# Nanobody substitutions against a Lactococcus Spx/MgsR family regulator

The target is an Spx/MgsR family RNA polymerase-binding regulatory protein from Lactococcus.

Target sequence: MIKIYLSGSCSSCRKAKKWLRKHHIEFEEINLSKDFMEKDDLIKILSLTENGFEDIIATRGKTYASLNYNFDELGLEKAFGLIQENPRLLKRPLIFDEDCLLIGFNEDGIRAFIPPEVRRIELRERLILV

Starting nanobody sequence: EVQLVESGGGLVQPGGSLRLSCAASGFTFYVARMSWVRQAPGKGLEWVADILPVNDKTYYVDSVKGRFTISRDNAKKSLYLQMNSLRAEDTAVYYCARIVPINRYEFKIAHRGQGTLVTVSS

Co-folded model of the target and the binder:
Amino acid sequence: MIKIYLSGSCSSCRKAKKWLRKHHIEFEEINLSKDFMEKDDLIKILSLTENGFEDIIATRGKTYASLNYNFDELGLEKAFGLIQENPRLLKRPLIFDEDCLLIGFNEDGIRAFIPPEVRRIELRERLILV
Amino acid sequence: EVQLVESGGGLVQPGGSLRLSCAASGFTFYVARMSWVRQAPGKGLEWVADILPVNDKTYYVDSVKGRFTISRDNAKKSLYLQMNSLRAEDTAVYYCARIVPINRYEFKIAHRGQGTLVTVSS
């Protein structure tokens, strides 16, 4: 199941939802203005990043500057707590499933979420090094 | 600075066992998808096993299923490979790797260590 973490007034978030609906792709929407990020979802998202927290934390914002933390040096519980208290720390939208992550909206990148054929699913057990 | 340091390689007879270890530093280990990859003499890299950070789900190449077990210890920032019933074709340099999926079928190695040699020979 594809999940999207977003906020209500985010332009890229609207584009992402519109694109997924146009292509008949099911997704679960989590609005960070109403709900909190799940800890397991944070772990899953980070596992799909190349550079960890650096990829998903909005470091150019006022919220990041005011906290004076290096997220890469934090344990899970502290980092998760900061994100829960300060959801604006997250880049938006965060679009992911078990194997794919897209940060923000990118029309080429979001195509990774088009479901594969059944034959291709069977090939997953033999992942290819690139 | 990311470091991955493998150990535990050596010479072993067919049917024997070895346990490989990998000490990790310089990245957030508990969220990383970790892998063992190997390179036999004169061959390219072959993916051997993966372990996911969530639920510790594991995947293996068919040739090692039932013989090899990948595991991790997040508190020690360590990755392991238990190799049982070793065969001559398991002879290779084994690398500890942090991997990142590119899509549903492909992944890349973000970091890997220098490797540890496993030789299975009479």
């Amino acid at each position: 199941m594809i999940k999207i973490y977003l906020s209500g007034s985010c332009s890229s978030c609207r584009k992402a939802k519109k694109w997924l609906r146009k292509h008949h792709i099911e997704f679960e929407e989590i609005n960070l203005s109403k709900d909190f990020m799940e800890k397991d979802d944070l772990i899953k998202i980070l596992s799909l990043t190349e550079n960890g927290f650096e990829d998903i934390i909005a470091t150019r914002g006022k919220t990041y500057a005011s906290l004076n933390y290096n997220f890469d040096e934090l344990g899970l519980e502290k980092a998760f707590g900061l994100i829960q208290e300060n959801p604006r720390l997250l880049k938006r939208p965060l679009i992911f499933d078990e194997d794919c992550l897209l940060i923000g909206f990118n029309e080429d990148g979001i195509r990774a979420f088009i479901p594969p054929e059944v034959r291709r699913i069977e090939l997953r057990e033999r992942l290819i090094l690139v | 600075e990311v470091q991955l340091v493998e150990s535990g390689g050596g010479l072993v007879q067919p049917g024997g066992s070895l346990r490989l270890s990998c000490a990790a530093s310089g990245f957030t280990f508990y969220v990383a998808r970790m892998s063992w990859v190997r390179q036999a003499p004169g061959k390219g890299l072959e993916w051997v096993a993966d372990i996911l950070p969530v639920n510790d789900k594991t995947y293996y190449v068919d040739s090692v299923k039932g013989r090899f077990t990948i595991s991790r210890d997040n508190a020690k920032k360590s990755l392991y490979l238990q190799m049982n019933s070793l065969r001559a074709e398991d002879t290779a340099v084994y690398y500890c790797a942090r991997i990142v999926p590119i899509n549903r079928y492909e992944f890349k190695i973000a970091h890997r260590g220098q490797g540890t040699l496993v030789t299975v020979s009479s």

All structures and binding effects described here are computed, and confirming them would take experiments.

## P101A + I102L

The predicted binding outcome for P101A + I102L is a loss against the starting design, which remains the reference. In the binder's CDR3, P101 rests on target L48 and I102 on target V130, whereas the candidate cannot be placed reliably on the target. Alanine may loosen a loop that proline restrains, but its effect cannot be separated from that of the differently branched leucine.

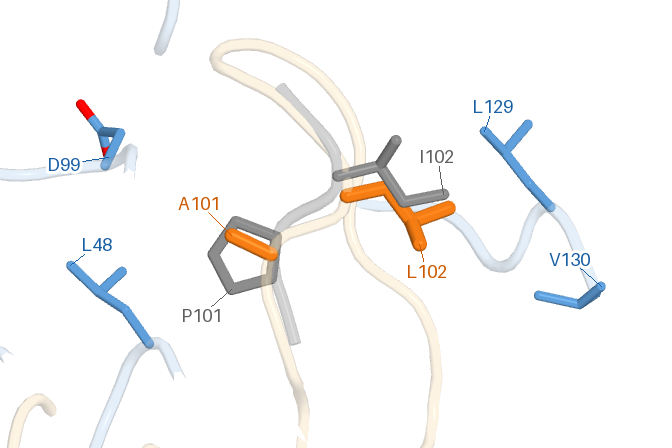
P101A + I102L near target L48, D99, L129 and V130, with old side chains in gray, new ones in orange and target residues in blue. Only one of the repeated predictions is pictured each time, with dashes for its possible hydrogen bonds; some don't hold up in repeat predictions, and the text doesn't count them.

## Y30E

The Y30E change is predicted to help binding greatly. Both tyrosine and glutamate at this CDR1 position lie against target L76 and hydrogen-bond to its backbone, and the neighboring binder V31 now reaches L76 too. The slimmer side chain may let CDR1 settle closer, though the contacts explain little of so large a gain. This candidate becomes the reference.

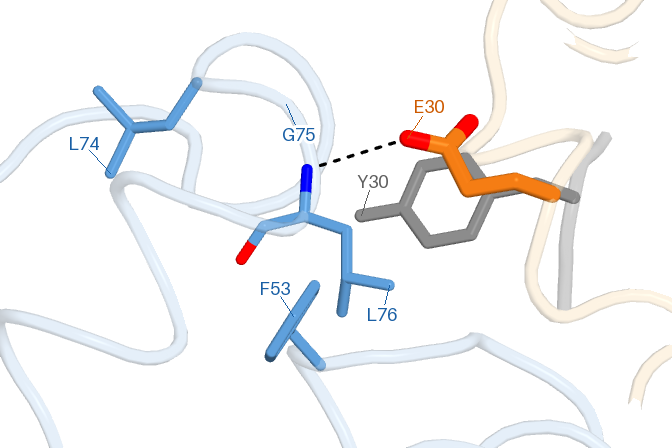
Y30E beside target F53, L74, G75 and L76.

## L52M + V100I + K108A

Bearing L52M + V100I + K108A, the binder is expected to bind less strongly than the reference. In CDR3, alanine removes the salt bridge from K108 to target E50, and residue 100 moves from target T49 to E50. In CDR2, methionine gives up the faint contact of L52 with target R124, and the overall pose shifts. The missing charge pair is a plausible cause, though not an isolated one.

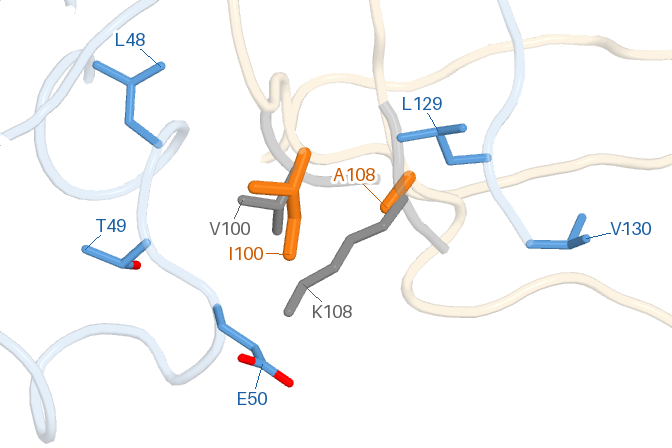
V100I + K108A with target L48, T49, E50, L129 and V130.

## P53M

Against the reference, P53M likely loses on predicted binding, and by a wide margin. P53 in CDR2 sits against the helical target residues I43 and S47, and with methionine no dependable bound arrangement emerges. A long, flexible side chain seems a poor replacement for the compact ring, even though it is nonpolar.

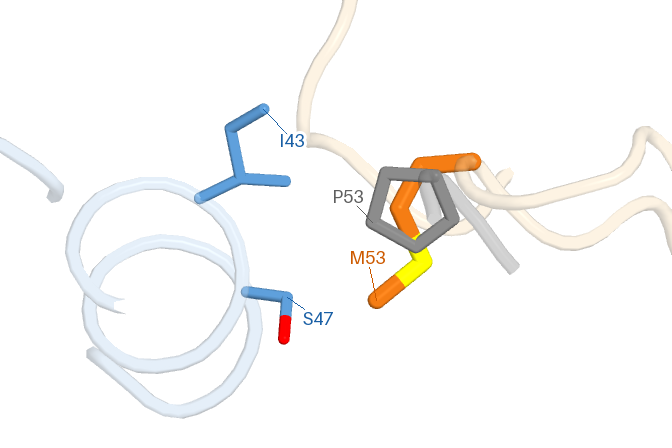
P53M facing target I43 and S47.

## Y59Q + A110L

For the binder carrying Y59Q + A110L, modelled association is favored over the reference. In CDR2, tyrosine packing against target R124 gives way to a glutamine hydrogen bond with target R126. In CDR3, leucine reaches target E50, where alanine has no stable partner.

The pose shifts, bringing framework V37 onto target I128 and framework W47 onto target E125 and R126. Binder R33 also leaves the similarly charged target R124. Added packing and reduced repulsion may both contribute, and both substitutions are carried forward.

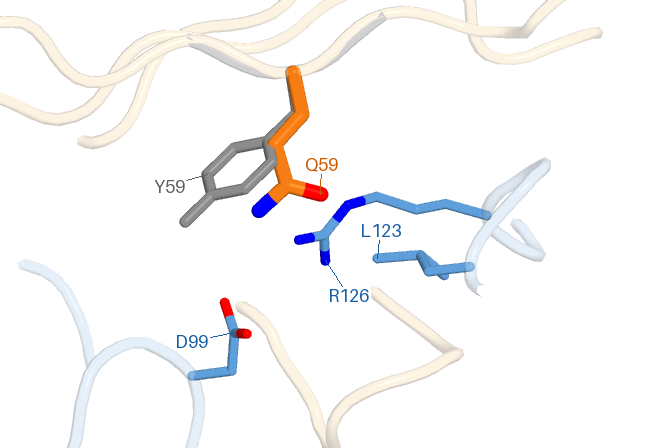
Y59Q near target D99, L123 and R126, with the old binder laid onto the new pose.

## I99V

For I99V, predicted binding is about unchanged relative to the reference. Either side chain at this CDR3 position only grazes target S47, so the extra methyl group of isoleucine probably does little at the interface. The reference keeps I99.

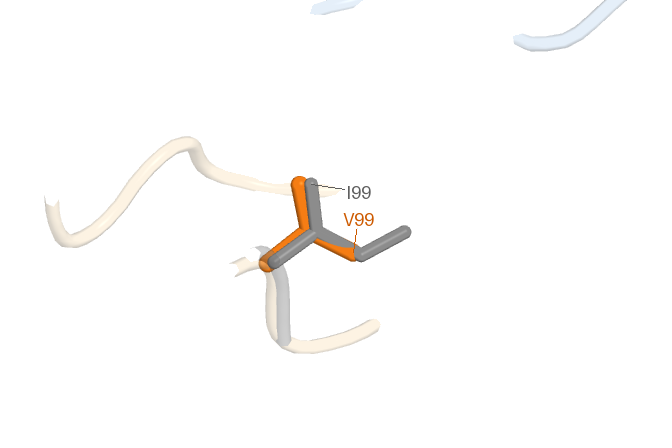
I99V, with no target residue close enough to be drawn.

## P53R

The computed binding outcome for P53R, compared with the reference, is a large loss. Arginine retains proline's contact with target I43 but not with S47. Next to it, binder V54 comes away from target D40 and I43, and binder V100 leaves target T49. The long, charged side chain appears to disturb the close fit of CDR2 against the helix.

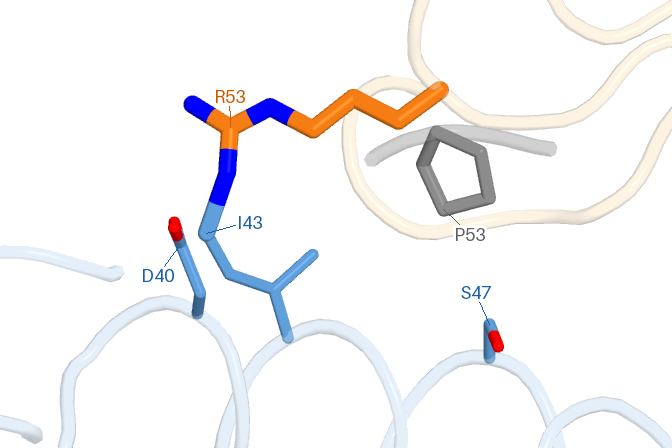
P53R with target D40, I43 and S47.

## V100H + N103L

The V100H + N103L change in CDR3 is predicted to hurt binding severely. V100 packs against target L48 and T49, while histidine hydrogen-bonds to the L48 backbone and leans on target T49 and E50. Leucine loses the light contacts of N103 with target D99 and C100. The new hydrogen bond may not repay the cost of fitting a larger polar ring, although N103L could share the blame.

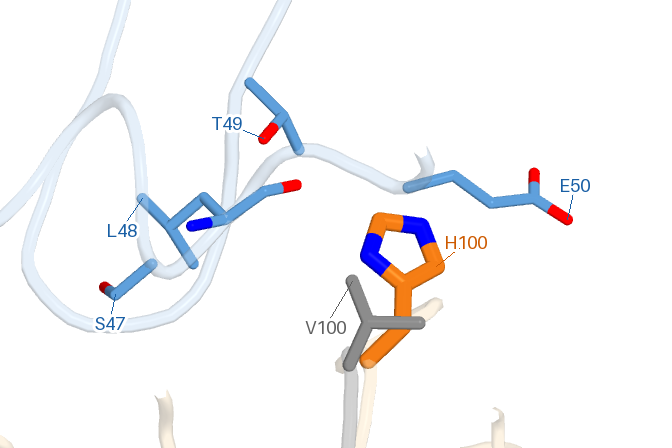
V100H alongside target S47, L48, T49 and E50.

## L52T + Q59Y + P101K

With L52T + Q59Y + P101K, the binder is expected to hold the target more strongly than the reference does. Position 101 in CDR3 exchanges proline packing against target L48 for a lysine that lies along target D99 and forms a salt bridge with it. Binder R33 loses its own bridge to D99.

In CDR2, neither T52 nor the restored Y59 has a steady partner, so a marginal contact with target E98 and the hydrogen bond to target R126 disappear. Framework L45 and W47 gain target L129 and L127, respectively. The lysine is an attractive explanation, but the gain belongs to the whole set, which becomes the reference.

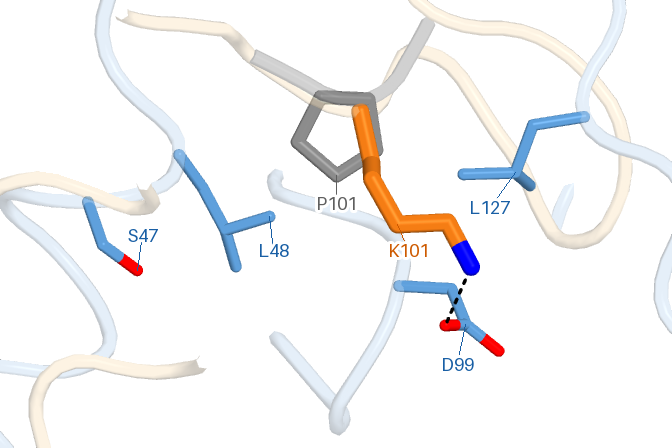
P101K among target S47, L48, D99 and L127.

## V54D + R104V + I109R

Set against the reference, V54D + R104V + I109R likely loses heavily on computed binding. In the reference, V54 in CDR2 covers target D40, I43 and K44, while R104 and I109 in CDR3 touch target P116 and L129, respectively. The candidate has no trustworthy pose to compare. Placing an acid near D40 or a charge against the nonpolar L129 could each be costly, as could shortening residue 104.

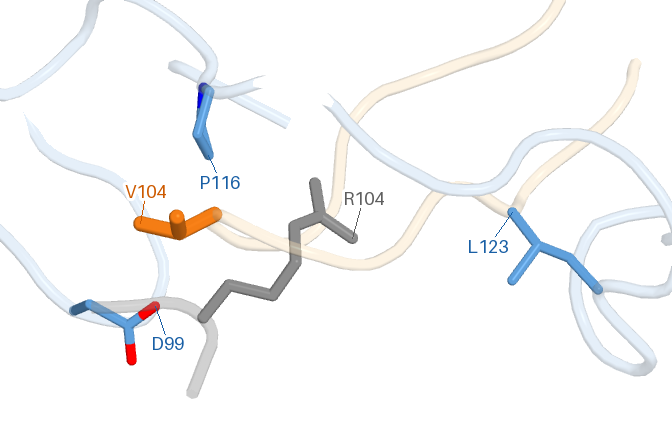
R104V near target D99, P116 and L123.

## V31M

With V31M, predicted association is strongly disfavored relative to the reference. This CDR1 valine nestles among target I43, L46 and L76, whereas methionine reaches target G52 and F53 instead. The pose shifts, and CDR2 loses contacts with target D40, I43 and K44. The hydrophobic patch seems to suit a short side chain that lets both loops sit close.

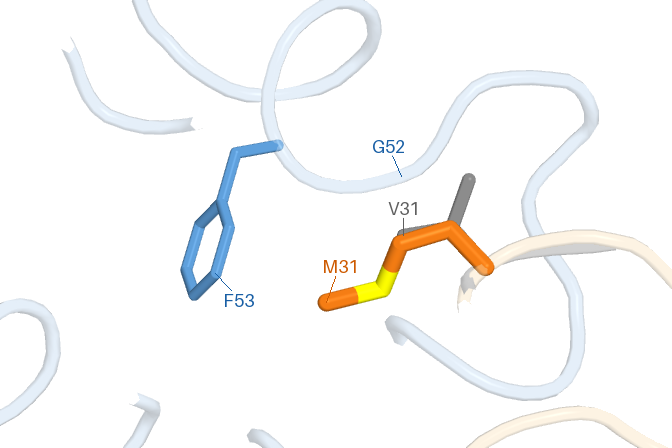
V31M by target G52 and F53, with the old binder laid onto the new pose.

## V31F

For V31F, modelled binding is much weakened relative to the reference. Phenylalanine keeps valine's partners and adds target F53. Elsewhere, however, framework L45 and W47 lose target L129 and L127, and binder Y105 loses its backbone hydrogen bond to target I128. Extra bulk in CDR1 may improve local packing at the expense of the fit along the target's C-terminal tail.

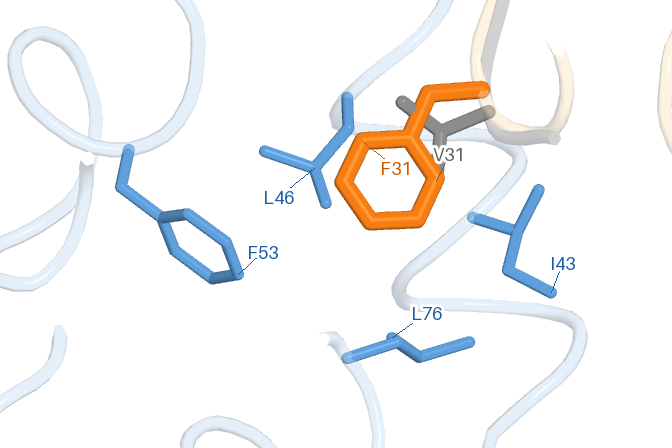
V31F among target I43, L46, F53 and L76.

## P53Y

The expected binding outcome for P53Y is a large loss against the reference. Tyrosine still meets target I43 and S47, as proline does, but the pose shifts and binder V54 loses target D40, I43 and K44. Taken with methionine and arginine, this suggests that the site needs proline's small size, its backbone restraint, or both.

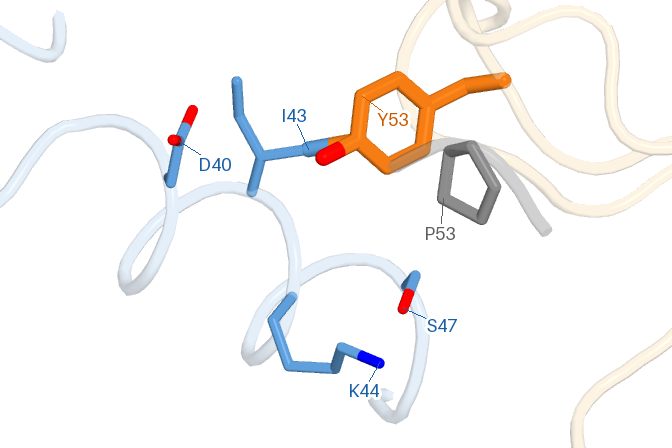
P53Y against target D40, I43, K44 and S47.

## V100I + K101P + L110V

The V100I + K101P + L110V change in CDR3 hurts predicted binding. Isoleucine extends valine's contact with target L48 to T49 and E50. Proline touches target L48 and D99 but cannot keep lysine's salt bridge, and the shorter V110 no longer holds E50.

Binder R33 resumes its bridge to D99, while framework contacts with target L127 and L129 are lost. The result is consistent with K101 and L110 being useful, without isolating either, and both stay in the reference.

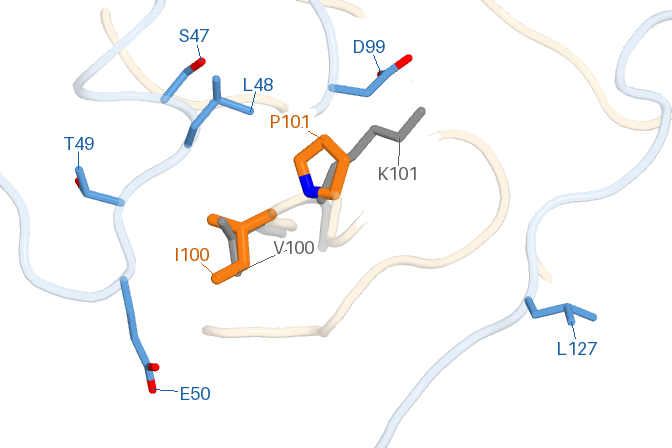
V100I + K101P with target L48, T49, E50 and D99.

## V100Q + N103F + F107Q

Bearing V100Q + N103F + F107Q, the binder is predicted to bind far less strongly than the reference. In the reference CDR3, F107 packs against target L127, I128 and L129 and pairs its backbone with target I128 and V130. V100 meets target L48, and N103 only brushes target D99 and C100. No reliable complex is obtained for the candidate, plausibly because polar glutamines replace side chains that serve hydrophobic surfaces.

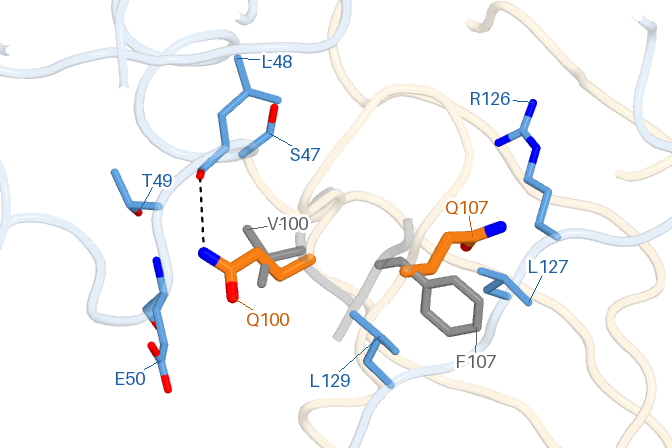
V100Q + F107Q near target L48, T49, E50, R126, L127 and L129.

## F107I + K108R + L110T

Against the reference, F107I + K108R + L110T likely falls far behind on modelled binding. Isoleucine preserves the backbone pairing of CDR3 with the tail but loses packing against target I128. Arginine keeps lysine's salt bridge to target E50 but drops its contact with target V130, and threonine only skims E50 where leucine rests on it. Keeping these polar bonds is apparently not enough when the packing around them thins.

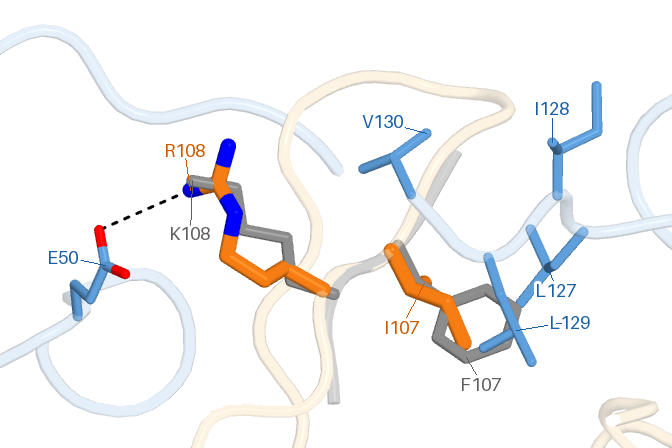
F107I + K108R with target E50, L127, I128, L129 and V130.

## V31Y + V54I + F107Y

For the binder carrying V31Y + V54I + F107Y, computed association is heavily disfavored relative to the reference. In CDR1, Y31 keeps target L46 but trades I43 and L76 for G52 and F53. In CDR2, I54 loses target K44. In CDR3, Y107 retains only its packing against target L127 and its backbone bond to target I128.

Each side chain grows, so crowding is a reasonable inference. The earlier losses from enlarging residue 31 make V31Y a suspect, while the separate costs of the other two are unknown.

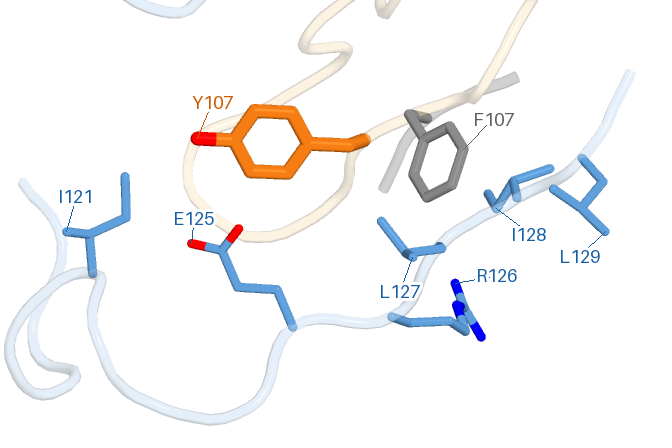
F107Y beside target E125, R126, L127, I128 and L129.

## Y30E + L52T + P101K + A110L

The best design overall carries Y30E + L52T + P101K + A110L, with position 59 back at its original tyrosine. Its predicted binding is far better than that of the start, and its interface is modelled with confidence.

Final sequence: EVQLVESGGGLVQPGGSLRLSCAASGFTFEVARMSWVRQAPGKGLEWVADITPVNDKTYYVDSVKGRFTISRDNAKKSLYLQMNSLRAEDTAVYYCARIVKINRYEFKILHRGQGTLVTVSS

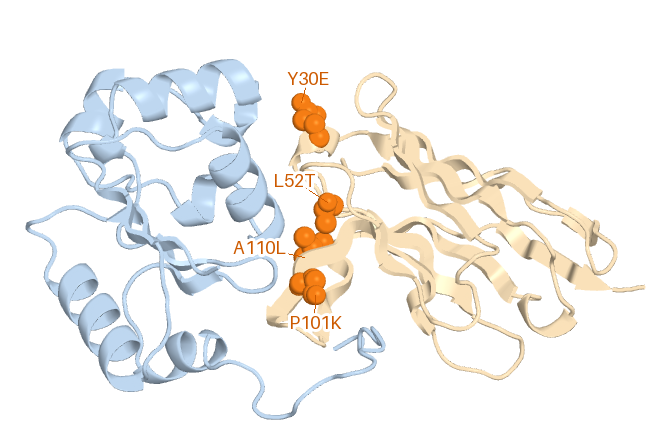
The whole final complex, with the target in pale blue, the binder in pale orange and side chains that differ from the start as orange spheres.

## What this target wants from a binder

On the target's helical surface around I43, L46, S47 and L76, the predictions favor compact nonpolar side chains: binder V31, P53 and V54. Just beside them, glutamate is much preferred to tyrosine at position 30, the only gain traced to a single substitution.

Along the target's tail, from L127 to V130, they favor backbone pairing through binder Y105 and F107, surrounded by hydrophobic packing from F107, I109 and framework L45 and W47. Elsewhere in CDR3, the favored design pairs lysines at 101 and 108 with target D99 and E50, and sets V100 against target L48 and L110 against E50. These CDR3 preferences are less certain because they rest on combined substitutions.

The clearest thing to avoid is a larger side chain at binder position 31 or 53. Candidates that replace F107 or V100, or put charges at 54 and 109, also fare worse in the predictions. An added local contact is a poor guide when it comes with lost packing on the helix or the tail.